# A helical minibinder for yeast COX assembly mitochondrial protein 2

The starting design is an 84-residue minibinder with four helices, and it has no convincing resting place on its target, COX assembly mitochondrial protein 2 from Saccharomyces cerevisiae.

Target sequence: MHPQLEAERFHSCLDFINALDKCHQKEYYKRIFGLCNNEKDALNKCLKEASLNNKKRAVIESRIKRADVEKRWKKIEEEEYGEDAILKTILDRQYAKKKQESDNDANSK

Starting design: SPSRREETIKEARELVEEAEEIAKKKGSKKALEAVEEFRAALSAAIRGGSDNKVIGLLQQMINDQDWDILIPLGKAYALFMSIQ

Folding the sequences together gives this model.
């Protein structure tokens, strides 16, 4: 893989910052003729894209993380609790539900 | 890697210190205040907060043509981005 191509993807805008820095080192005549405006505009565009991409990536990654966490928890329940632990959990939930229904029936009458 | 992250954060902070020294040499209260705002925003982003304020401060420096502080602060942000 060509390293220059990875830098041109501008994950951090560093190449644009370095280009602006180089332009300013020649600043006497480049400032007079406005020759650094292209580098300025490129950096500003890169920063706007970085902000937008961060927001998009954060939304996508949150969705992926939730789906991945849900899959892992289901797998852990199947592997760690076994048949007896799952059955006990079901029975405990059934007892709690039955008790709640009994309380509700007494109140409605 | 934790040690790579710590080294990168240290380098980013050194760049902010460089921008601070530039602002002091200029005698510009506005530049010094911008560096301090950037330091606070970058620290918050390092702790897991949004980096939107860091980006906004860099864009403001471009608009204000504060090139002398923009370069080191922009490099500090680039290092922060590399450890996300």
């Amino acid at each position: 893989m060509h390293p220059q191509l990875e830098a041109e993807r501008f994950h951090s805008c560093l190449d644009f910052i370095n280009a602006l820095d180089k332009c300013h080192q020649k600043e006497y005549y480049k400032r007079i003729f406005g020759l650094c405006n292209n580098e300025k505009d490129a950096l500003n565009k890169c920063l706007k894209e970085a902000s937008l991409n961060n927001k998009k990536r954060a939304v996508i990654e949150s969705r992926i993380k939730r789906a991945d966490v849900e899959k892992r928890w289901k797998k852990i329940e199947e592997e760690e609790y076994g048949e007896d632990a799952i059955l006990k959990t079901i029975l405990d939930r059934q007892y709690a539900k039955k008790k709640q229904e009994s309380d509700n029936d007494a109140n409605s009458k | 890697s934790p040690s790579r992250r710590e080294e990168t954060i240290k380098e980013a902070r050194e760049l902010v210190e460089e921008a601070e020294e530039i602002a002091k040499k200029k005698g510009s209260k506005k530049a010094l205040e911008a560096v301090e705002e950037f330091r606070a925003a970058l620290s918050a982003a390092i702790r897991g907060g949004s980096d939107n304020k860091v980006i906004g401060l860099l864009q403001q420096m471009i608009n204000d043509q504060d090139w002398d502080i923009l370069i080191p602060l922009g490099k500090a942000y680039a290092l922060f981005m590399s450890i996300q």

Every structure and binding outcome here is a computer prediction, and none has been measured. Each round makes one or more substitutions in the working design, the best so far, and is judged against it.

## Round 1: N52Q and L70W

Together, N52Q in binder helix 3 and L70W in helix 4 leave predicted binding about where it was. One lengthens an amide side chain and the other replaces leucine with a bulky indole. The binder's placement is uncertain before and after, so there are no contacts to compare, and neither substitution is kept.

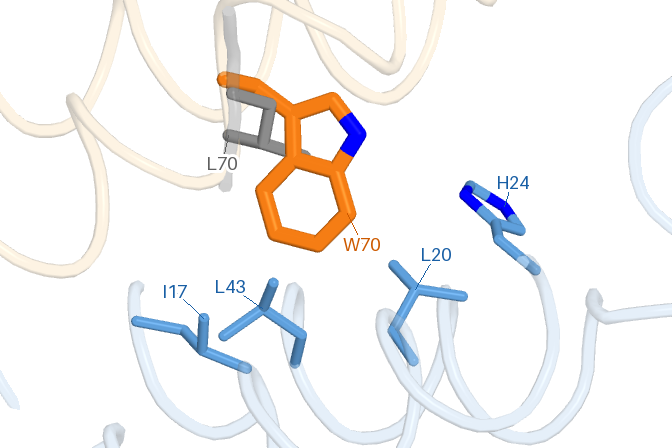
L70W is shown with the old side chain in gray, the new one in orange, and target Ile17, Leu20, His24 and Leu43 in blue. Only one of the repeated predictions is pictured each time, with dashes for its possible hydrogen bonds; only those that persist from model to model count as bonds in the text.

## Round 2: K53A and A78S

Pairing K53A in helix 3 with A78S in helix 4 is expected to neither help nor hurt. Removing a positive charge and adding a small hydroxyl still leaves the binder without a settled site, and we stay with the starting design.

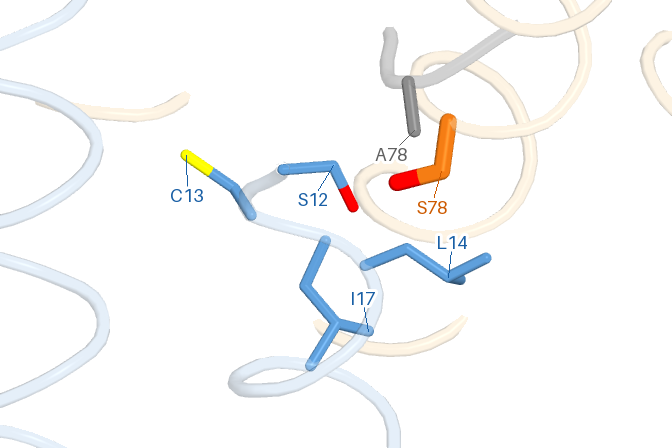
A78S is shown with target Ser12, Cys13, Leu14 and Ile17.

## Round 3: G74A and A78S

With G74A and A78S, both in helix 4, the design is predicted to bind much as before. Alanine generally suits a helix better than glycine, but any such benefit fails to produce a well-defined complex. The pair is dropped.

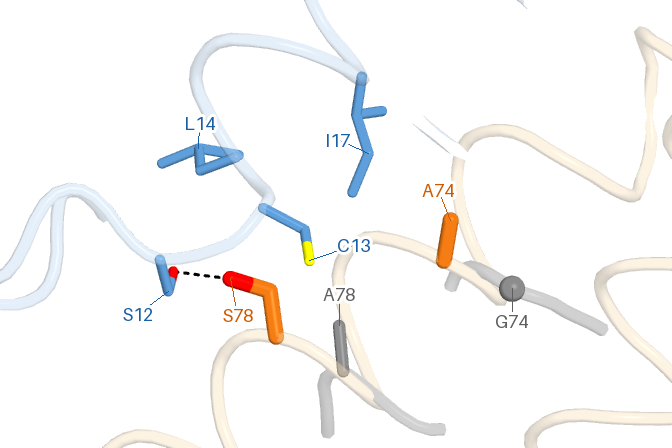
G74A and A78S appear with target Ser12, Cys13, Leu14 and Ile17.

## Round 4: I62Q

I62Q, in helix 3, makes no appreciable difference to predicted binding. A branched hydrocarbon becomes a polar amide, and neither version docks reliably. The binder keeps Ile62.

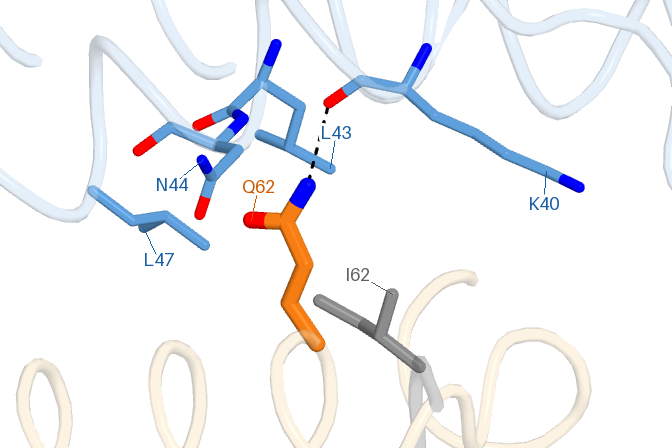
I62Q is drawn with target Lys40, Leu43, Asn44 and Leu47.

## Round 5: G74F

G74F, in helix 4, is expected to hurt, so the glycine stays. Alanine was tolerated here alongside A78S, which suggests that a phenyl ring may be too large. Without a trustworthy placement, though, we cannot point to a clash.

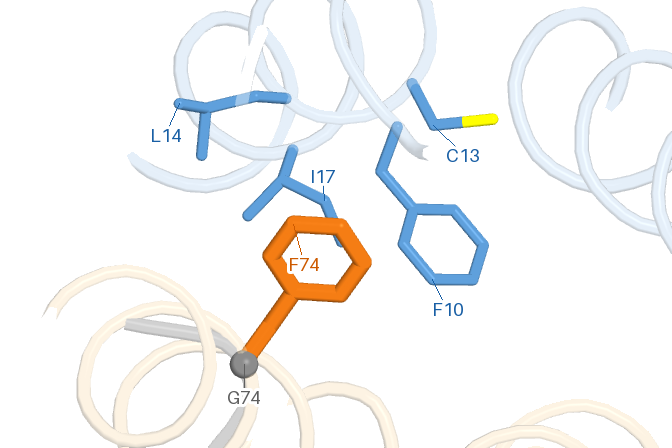
G74F is shown with target Phe10, Cys13, Leu14 and Ile17, with the old binder superposed on the new pose.

## Round 6: I55G and Q59E

The design carrying I55G and Q59E, both in helix 3, is predicted to bind more weakly and is set aside. Glycine removes a hydrophobic side chain and can loosen a helix, while glutamate puts a charge in place of a neutral amide. Either could be responsible, and the docking is too uncertain to tell.

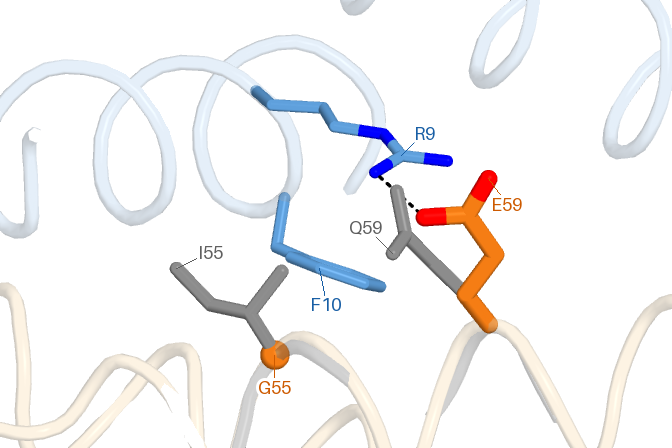
I55G and Q59E are shown with target Arg9 and Phe10, with the old binder overlaid on the new pose.

## Round 7: M81L

M81L, near the end of helix 4, is expected to hurt binding. Leucine is hydrophobic like methionine, but branched and less flexible, so shape may matter here. No dependable contacts are available to test that idea, and the binder retains Met81.

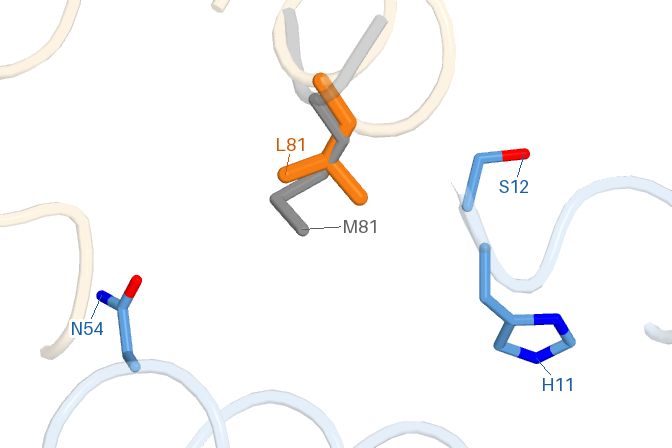
M81L appears with target His11, Ser12 and Asn54.

## Round 8: W67Q

With W67Q in helix 4, the binder is predicted to bind more tightly, and this becomes the working design. For the first time it has a credible position on the target. Binder Gln67 forms a hydrogen bond with target His24 and rests against both that histidine and Lys40.

This is a polar patch, and a slim amide plausibly suits it better than a large indole. Since the tryptophan version had no reliable placement, we cannot separate the value of losing the ring from that of gaining the hydrogen bond.

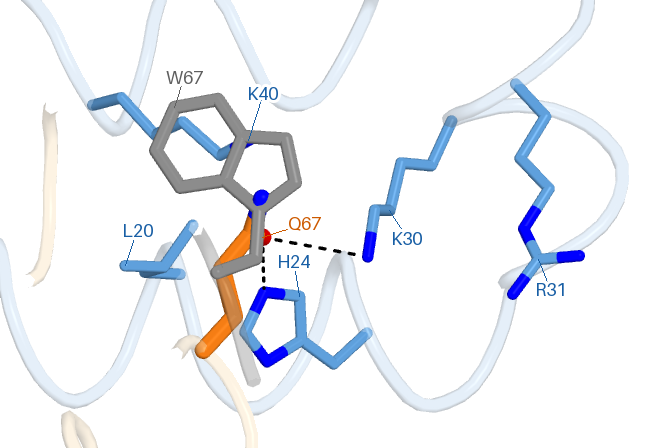
W67Q is drawn with target Leu20, His24, Lys30, Arg31 and Lys40.

## Round 9: Q67D

Q67D changes the same position again and is expected to help, so it is carried forward. Like the glutamine, Asp67 hydrogen-bonds to target His24 and lies against His24 and Lys40, but its carboxylate also forms a salt bridge with the lysine.

That charge pairing is the likeliest reason for the gain, and it fits the progression from bulky aromatic to neutral amide to short acid. Binder Leu70 also comes into contact with target Leu43, which may contribute.

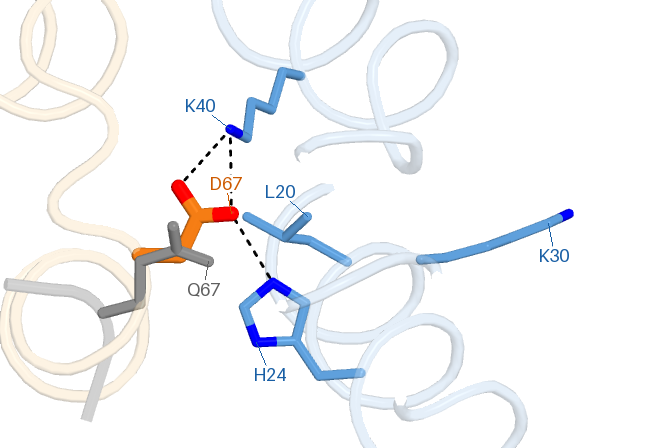
Q67D is shown with target Leu20, His24, Lys30 and Lys40.

## Round 10: L70I

Predicted binding is essentially unchanged by L70I in helix 4, and the working design keeps its leucine. Leu70 nestles against target Leu20 and Leu43, whereas isoleucine, which branches closer to the backbone, only grazes them.

Binder Gln59 and Asp67 lose their hydrogen bonds to target Asn44 and His24, respectively, and binder Ile62 parts from target Lys40. Meanwhile binder Tyr77 and Met81 settle against target Ser12, perhaps offsetting those losses.

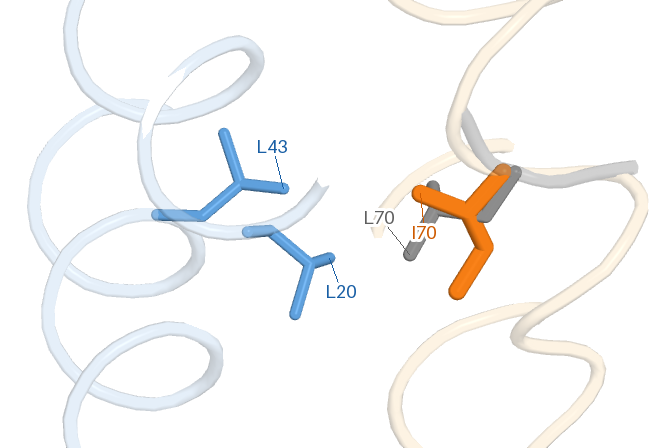
L70I appears with target Leu20 and Leu43.

## Round 11: E18K

E18K reverses a charge in helix 1 with little predicted effect, and is not adopted. Neither side chain makes lasting contact with the target, which probably explains the indifference. Elsewhere, binder Met81 reaches target Phe10 and Ser12, while binder Ile62 and Leu70 lose touch with target Lys40 and Leu20, respectively.

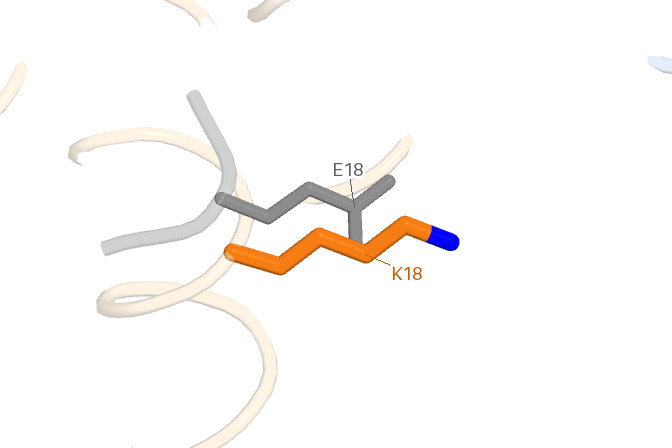
E18K is shown with no target residue close enough to draw.

## Round 12: E21R

After E21R, another charge reversal in helix 1, the design is predicted to bind about as well as before, so the glutamate stays. This position also lies off the interface with either residue.

Binder Asp67 lets go of target His24, but the neighbouring binder Asp68 picks up a hydrogen bond to it, possibly compensating. Binder Ala78 and Met81 meet target Ser12, and binder Ile62 again slips off target Lys40.

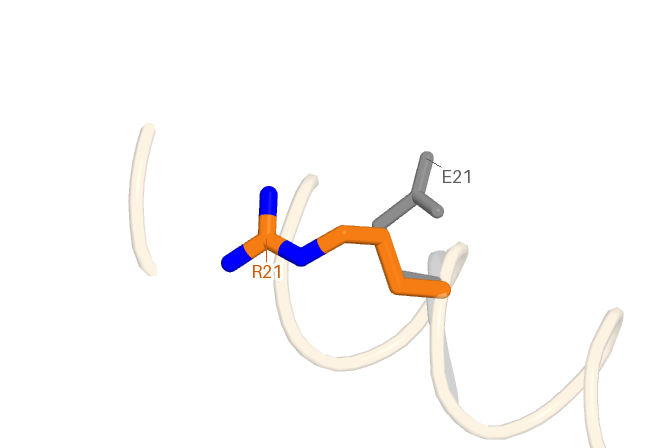
E21R is shown without target residues, as none lies near enough.

## Round 13: S43E and D51I

The combination of S43E in helix 2 and D51I in helix 3 is predicted to bind more tightly, and both enter the working design. Binder position 43 has no persistent target contact as serine or glutamate. At position 51, the aspartate's hydrogen bond to target Asn54 gives way to isoleucine lying against the same residue.

An exposed hydrogen bond competes with water, so covering that surface with a nonpolar side chain may be worth more. Glutamate also favors helices more than serine does, however, and neither substitution is tested alone. Further away, binder Tyr77 and Met81 gain contact with target Ser12, while binder Lys75 leaves target Ile17.

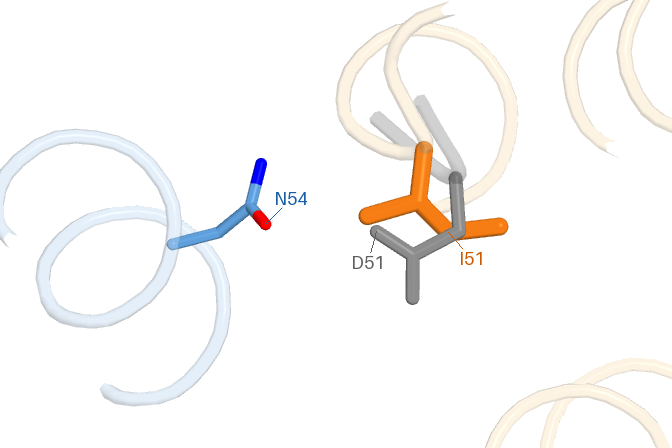
D51I is drawn with target Asn54.

## Round 14: R47G

R47G, in helix 2, is expected to be roughly neutral and is not kept. Neither the arginine nor the glycine consistently engages the target, so there is probably little to lose directly. Binder Asn52 gains a hydrogen bond to target Ser51 and binder Asp68 meets target Arg31, while the contact between binder Ile62 and target Lys40 disappears.

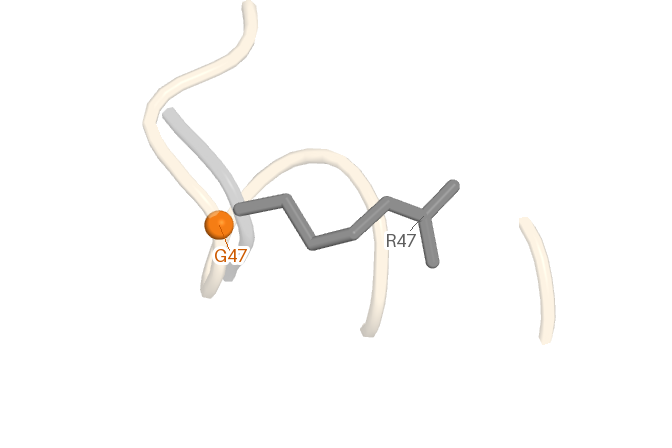
R47G is shown with no target residue within drawing range.

## The final design and what the target wants

The best design is the one from round 13, which differs from the start by S43E, D51I and W67D. It is predicted to bind far more tightly than the starting design, with moderate confidence in the modelled interface.

Final design: SPSRREETIKEARELVEEAEEIAKKKGSKKALEAVEEFRAALEAAIRGGSINKVIGLLQQMINDQDDDILIPLGKAYALFMSIQ

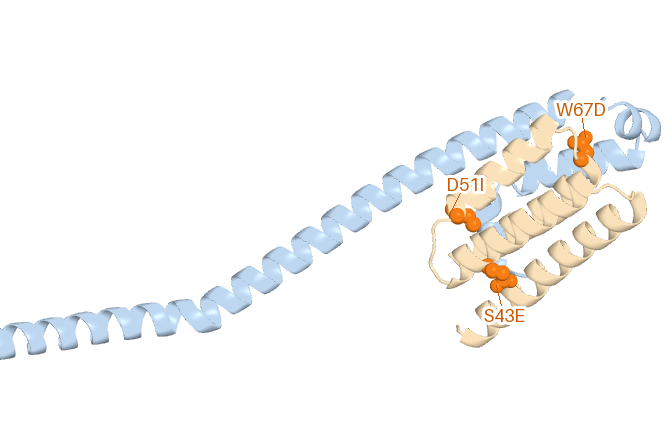
The whole final complex has the target in pale blue, the binder in pale orange, and side chains that differ from the start as orange spheres.

The predictions favor a binder that presents helices 3 and 4 with a hydrophobic centre. On helix 3, Ile55, Leu58 and Ile62 together cover a target stretch that includes Leu43, Leu47 and Ala50. On helix 4, Leu70 and Ile71 meet target Leu20, Ala78 sits against target Leu14, and Tyr77 and Met81 rest on target Ser12.

Polar partners surround that centre. Binder Asn52, Gln59 and Gln65 hydrogen-bond to target Asn54, Asn44 and Lys40, respectively, and binder Lys75 forms a salt bridge with target Asp21. From helix 1, Arg4 and Glu11 hydrogen-bond to target Gln4 and His2. Most of these roles are read from the modelled structure rather than isolated by substitution.

The clearest predicted preference is for a short acidic side chain at binder position 67, facing target His24 and Lys40. Isoleucine at 51 and glutamate at 43 are favored as a pair, while the changes at 18, 21 and 47, away from the interface, offer no evident gain. The predictions argue against tryptophan at 67 and, on evidence from before the binder had a settled site, against phenylalanine at 74, leucine at 81, and glycine at 55 combined with glutamate at 59.